Q: These are the starting sequences.

Target, a Mesorhizobium glutaredoxin: MRKIEIYGRQGCTPCANAKKFCAEHGFNFVYRDVIEDPQARAEMLARNPKATTVPQIFIGDTLVGGYAELSGRPLNELQQMIGE

Antibody Fv, heavy and light chains: VH: EVQLQESGPSLVKPSQTLSLTCSVTGDSITKDEWSWIRKFPGNKLEYMGYISSKGHIYYHPSLKSRISITRDTSKNQYYLQLNSVTTEDTATYYCARDDFDYWGQGTSVTVSS VL: DIVLTQSPATLSVTPGDSVSLSCRASQSVFIHLHWYQQKSHESPRLLIKYTNELASGIPSRFSGSGSGTDFTLSINSVETEDFGMYFCQQEGIDTYTFGGGTKLEIK

Where is the site?

A: It spans the target's loops at Arg9–Cys12, Val34–Glu36 and Ala51–Val54, plus nearby helical residues, including Thr13, Pro14, Arg41 and Met44. Numbering is sequential along each chain, not by an antibody scheme. All structures and binding outcomes here are computed, not measured.

Q: What does the first trial give, with arginine in place of heavy-chain Ser52, asparagine for heavy-chain His56, tryptophan for light-chain Tyr50 and tyrosine for light-chain Ile93?

A: It ranks far lower than the start, with no reliable pose. Ser52 and His56 originally hydrogen-bond to target Glu36, Tyr50 lies against target Thr13 and Pro14, and Ile93 against target Met44, Thr52 and Thr53. Larger side chains may not fit.

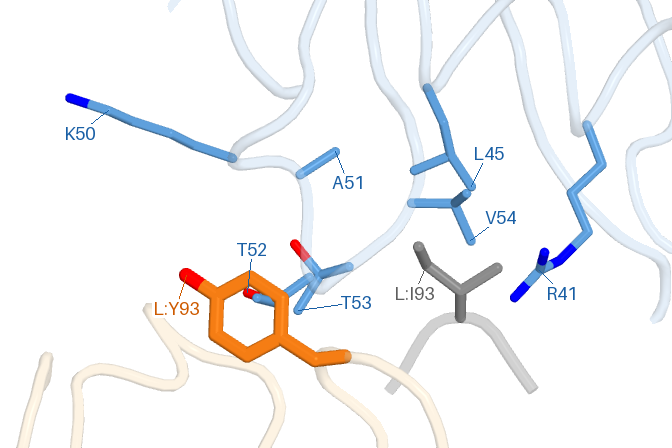
Tyrosine (orange) replaces light-chain Ile93 (gray), overlaid on the earlier pose near target Arg41, Thr52 and Thr53 (blue). These views use one predicted model apiece and draw its polar contacts as dashes; the text follows the consensus of the predictions, so the two can differ.

Q: And tyrosine in place of heavy-chain Ser53, with lysine for light-chain Tyr50?

A: The modelled interface deteriorates sharply, leaving the pose uncertain. Losing serine's hydroxyl bond to target Glu36 or the ring against target Pro14 could be responsible.

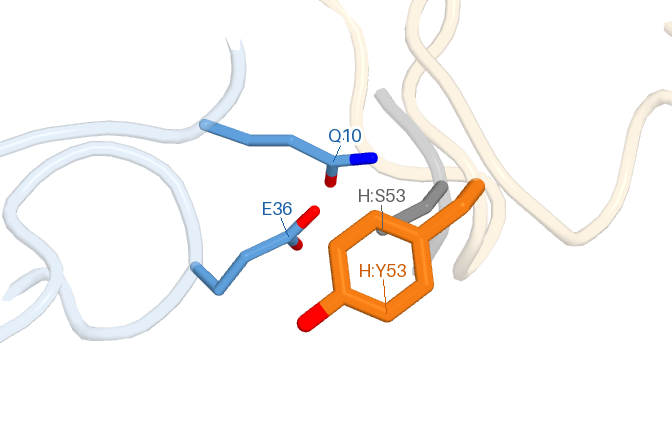
Tyrosine replaces heavy-chain Ser53, overlaid on the earlier pose near target Gln10 and Glu36.

Q: What about glutamate in place of heavy-chain Asp101 and tyrosine for light-chain His32?

A: This comes out far ahead in the prediction and becomes the running best. Tyrosine keeps histidine's contact with target Thr53 and its bond to the Val54 backbone, adding packing on Pro14 and Val54. That may help, but Glu101, despite making no lasting contact, could contribute too.

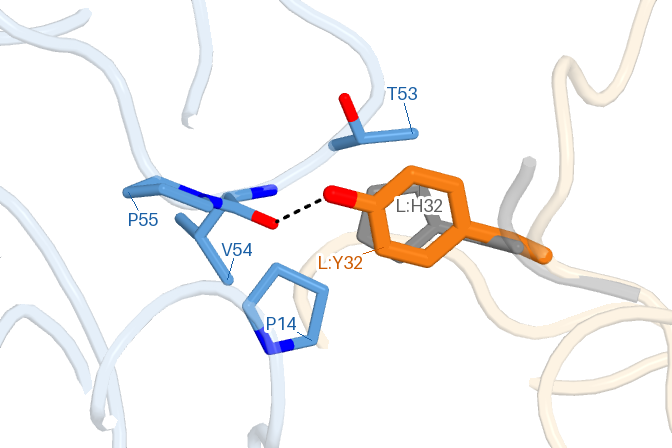
Tyrosine replaces light-chain His32 beside target Pro14, Thr53 and Val54.

Q: Next, lysine in place of heavy-chain Ser53, tyrosine for heavy-chain His56, isoleucine for light-chain Val29 and histidine back for light-chain Tyr32?

A: It ranks higher, and all four mutations carry forward. Lys53 and Tyr56 both rest against target Glu36, giving up side-chain hydrogen bonds to it. Ile29 grazes target Thr53. His32 loses tyrosine's extra packing, so that packing appears dispensable here.

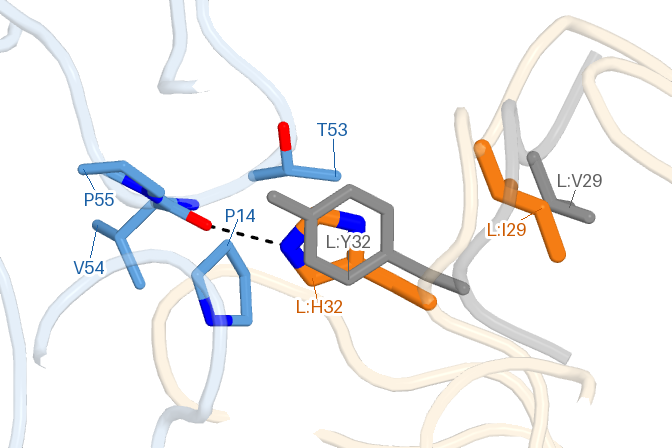
Histidine replaces light-chain Tyr32 and isoleucine replaces light-chain Val29, near target Pro14, Thr53 and Val54.

Q: Leucine in place of light-chain Tyr50, with tyrosine for light-chain Asp94?

A: The prediction puts it far behind, without a dependable pose. The mutations remove a ring covering target Cys12, Thr13 and Pro14, and a salt bridge to target Arg41.

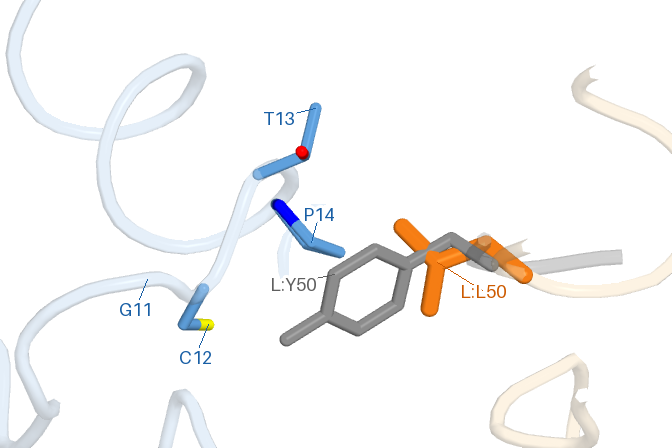
Leucine replaces light-chain Tyr50 near target Cys12, Thr13 and Pro14.

Q: How about arginine in place of heavy-chain Lys54, plus methionine for His32, threonine for Glu53 and lysine for Asp94 in the light chain?

A: It ranks much lower, and the antibody sits differently. Arg54 leaves target Glu36 for Glu43, and the light-chain bonds to target Val54, Thr13 and Arg41 disappear. Repulsion between Lys94 and Arg41 might encourage the move.

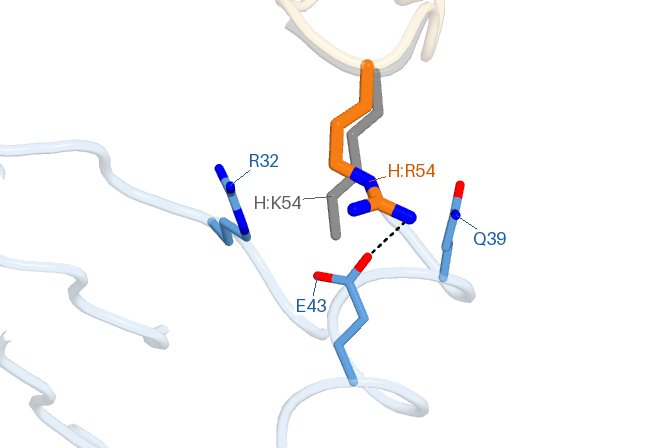
Arginine replaces heavy-chain Lys54 near target Gln39 and Glu43, with the old binder overlaid on the new pose.

Q: Asparagine in place of heavy-chain Asp32 and isoleucine for heavy-chain Glu33?

A: The modelled interface improves, giving a new running best. Asn32 keeps the hydrogen bond to target Gln10. Ile33 still touches target Ile35 but loses the salt bridge to Arg9. Removing negative charge near target Glu36 plausibly outweighs that loss.

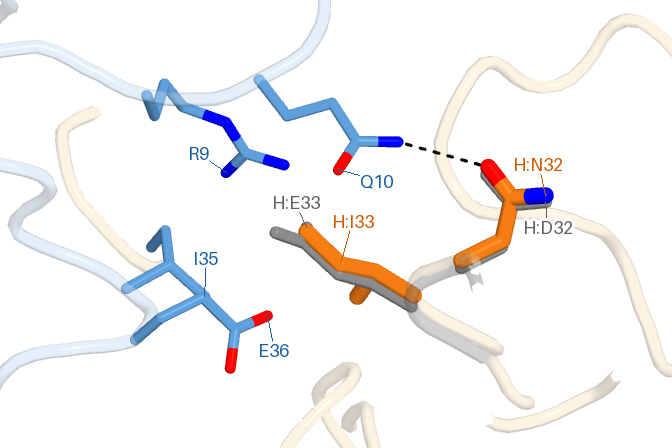
Asparagine and isoleucine replace heavy-chain Asp32 and Glu33, near target Arg9, Gln10, Ile35 and Glu36.

Q: Lysine in place of heavy-chain Ser52, with tyrosine for light-chain Gly92?

A: This ranks far lower, and no convincing pose emerges. Serine bonds to target Glu36 and glycine skims target Thr52, so either spot may lack room for a large replacement.

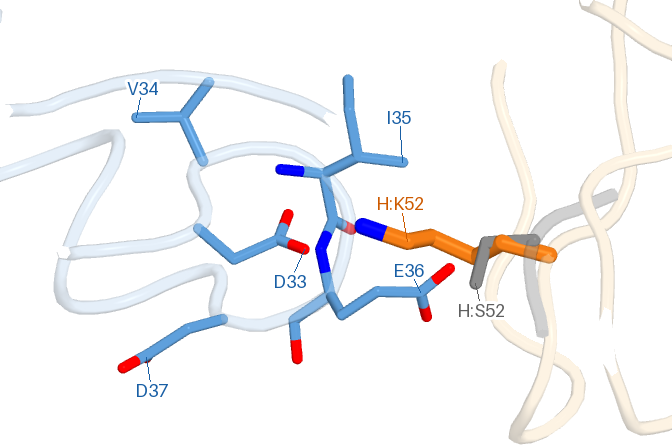
Lysine replaces heavy-chain Ser52, overlaid on the earlier pose near target Ile35 and Glu36.

Q: What follows from proline in place of heavy-chain Ile33, glutamate for heavy-chain Tyr56, glutamine for light-chain Tyr50 and asparagine for light-chain Tyr96?

A: A steep deterioration of the modelled interface, with the pose unresolved. Three rings go, which meet target Glu36 and Pro38, Gly11–Pro14, and Arg9 respectively. Proline may also distort its loop, and glutamate may repel Glu36.

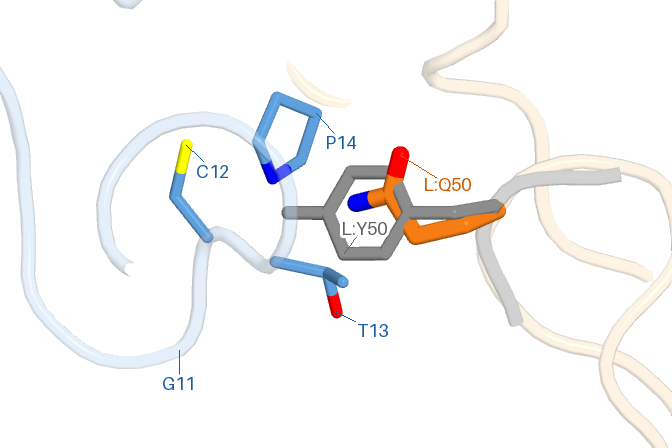
Glutamine replaces light-chain Tyr50 near target Gly11 through Pro14.

Q: Lysine in place of light-chain Gly92 and aspartate for light-chain Tyr96?

A: It comes out behind in the prediction. Lysine gains packing on target Thr52, but tyrosine's hydrogen bond to target Arg9 vanishes. Aspartate, though oppositely charged, is probably too short to reach it.

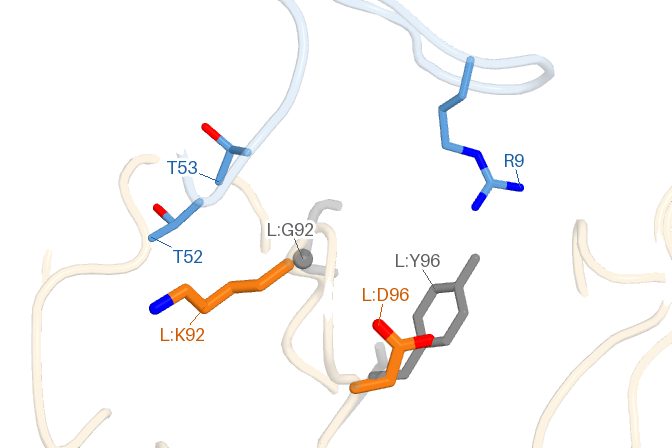
Lysine and aspartate replace light-chain Gly92 and Tyr96, near target Arg9, Thr52 and Thr53.

Q: Aspartate in place of heavy-chain Lys53, with tyrosine for light-chain His32?

A: The design ranks far lower. Tyr32 reaches target Pro14 again, while Asp53 keeps a bond to target Gln10 but brings negative charge beside Glu36. Since Tyr32 features in an earlier gain, repulsion is the likelier cause.

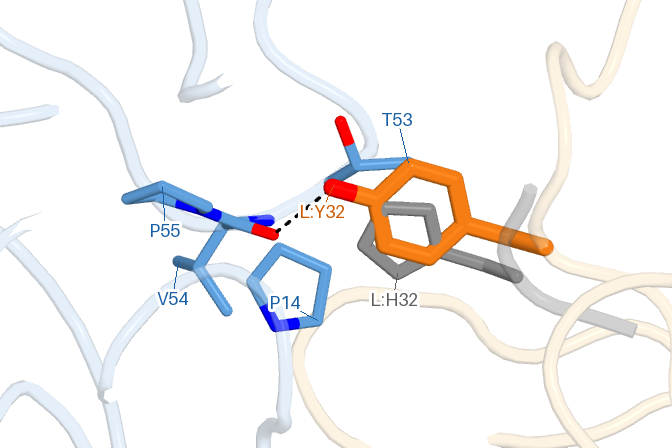
Tyrosine replaces light-chain His32 near target Pro14, Thr53 and Val54.

Q: Asparagine in place of heavy-chain Tyr56 and isoleucine for light-chain Tyr50?

A: The modelled interface deteriorates greatly. Asn56 trades packing on target Glu36 and Pro38 for hydrogen bonds to the target backbone. Ile50 retains target Thr13 and Pro14 but loses Cys12 and the bond to Gly11. Smaller side chains seem to cover these surfaces poorly.

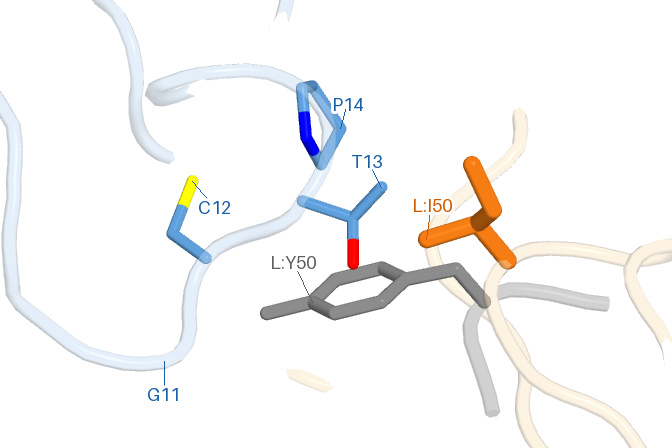
Isoleucine replaces light-chain Tyr50 beside target Gly11 through Pro14.

Q: And threonine in place of heavy-chain Ser52, valine for heavy-chain Lys54, phenylalanine for light-chain Tyr50 and valine for light-chain Ile93?

A: It falls far behind in the prediction. Thr52 still bonds to target Glu36, but Val54 stops packing there. Phe50 lacks the hydroxyl to bond with target Gly11, and Val93 no longer reaches target Ala51. Small losses may add up.

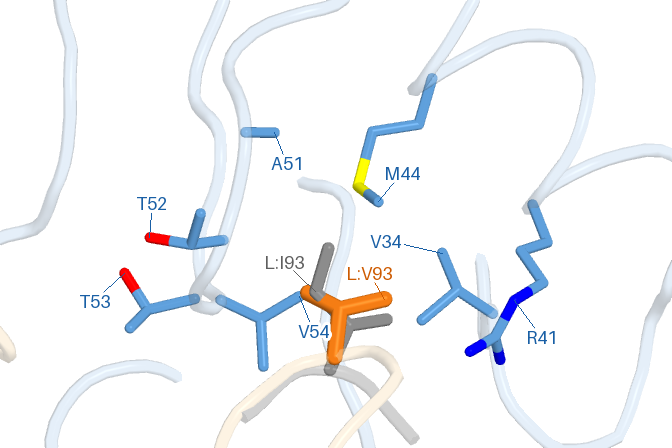
Valine replaces light-chain Ile93 near target Met44, Ala51, Thr52 and Thr53.

Q: Serine in place of heavy-chain Lys53, with tyrosine for light-chain Asp94?

A: It ranks about level, and the running best stays. Serine loses target Gln10 but adds a hydrogen bond to Glu36. Tyrosine exchanges the salt bridge to target Arg41 for packing on Leu45. This tolerance suggests that light-chain Leu50 was Tyr94's more damaging companion.

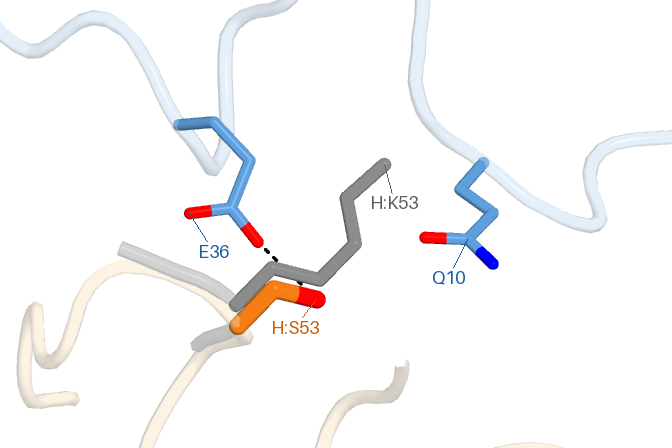
Serine replaces heavy-chain Lys53 near target Gln10 and Glu36.

Q: Tyrosine in place of heavy-chain Asn32 and isoleucine for light-chain Gly92?

A: The modelled interface deteriorates. Ile92 rests on target Thr52, but heavy-chain positions 32 and 53 both lose their hydrogen bonds to target Gln10, which may cost more.

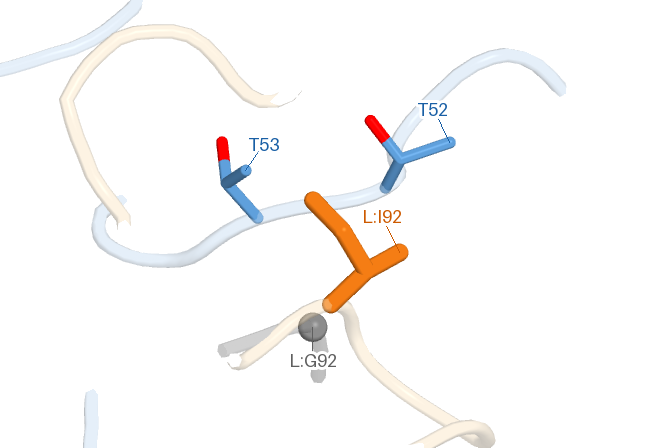
Isoleucine replaces light-chain Gly92 beside target Thr52 and Thr53.

Q: Tyrosine in place of heavy-chain Lys53 and alanine for light-chain Gly92?

A: This ranks lower. Tyrosine keeps the contacts with target Glu36 but loses Gln10, without the extra bond serine offers. Alanine, like glycine, only brushes target Thr52, though it could strain its loop.

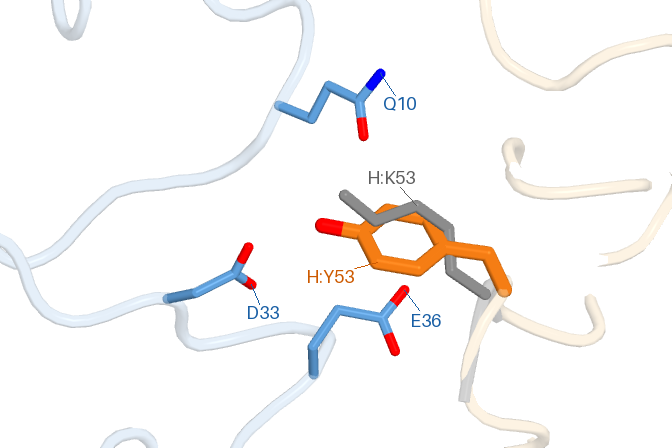
Tyrosine replaces heavy-chain Lys53 near target Gln10 and Glu36.

Q: Lysine in place of heavy-chain Tyr50, with valine for light-chain Ile31?

A: It comes out ahead in the prediction and becomes the running best. Lys50 gives up target Ile35 and sits near the like-charged Arg9, which hardly explains a gain; Val31 still just grazes target Pro14. The benefit may be indirect: heavy-chain Tyr58 now takes over Ile35 from heavy-chain positions 33 and 50, and bonds to the target's Val34 and Ile35 backbone.

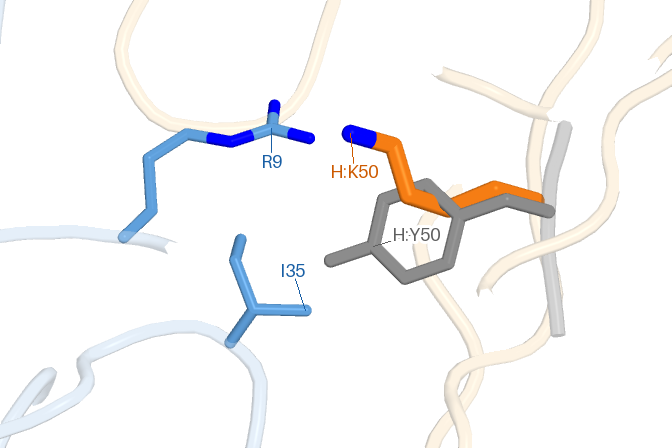
Lysine replaces heavy-chain Tyr50 near target Arg9 and Ile35.

Q: Which design is best overall?

A: That one, which ranks far higher than the start and has a confidently predicted interface. It carries heavy-chain Asn32, Ile33, Lys50, Lys53, Tyr56 and Glu101, and light-chain Ile29 and Val31.

Final sequences: VH: EVQLQESGPSLVKPSQTLSLTCSVTGDSITKNIWSWIRKFPGNKLEYMGKISKKGYIYYHPSLKSRISITRDTSKNQYYLQLNSVTTEDTATYYCARDDFEYWGQGTSVTVSS VL: DIVLTQSPATLSVTPGDSVSLSCRASQSIFVHLHWYQQKSHESPRLLIKYTNELASGIPSRFSGSGSGTDFTLSINSVETEDFGMYFCQQEGIDTYTFGGGTKLEIK

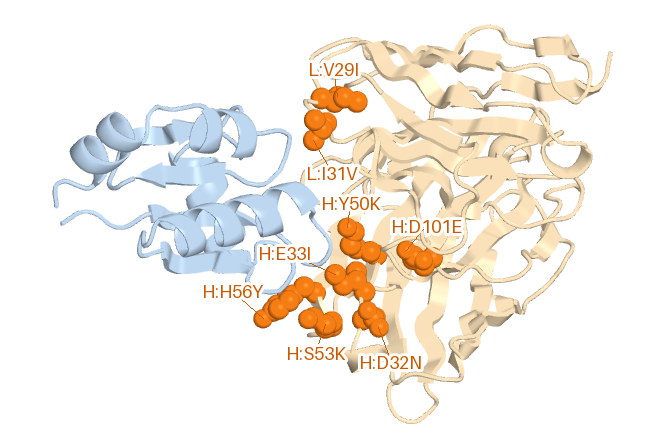
The final complex shows the target in pale blue, the binder in pale orange and the changed side chains as orange spheres.

Q: What does this target want from a binder?

A: Every trial combines mutations, so individual preferences are inferences. Around target Glu36, the predictions favor a small hydroxyl at heavy-chain 52, lysine or serine at 53, lysine at 54 and tyrosine at 56. Target Gln10 suits a hydrogen-bond partner such as heavy-chain Asn32, Ile35 suits heavy-chain Tyr58, and Arg9 pairs with heavy-chain Asp98 and light-chain Tyr96.

In the light chain, they favor Tyr50 over target Cys12–Pro14, histidine or tyrosine at 32 bonding to the target's Val54 backbone, and Ile93 against target Met44 and Ala51–Thr53. They disfavor negative charge near target Glu36, long side chains at heavy-chain 52, and replacing light-chain Gly92 or Tyr50.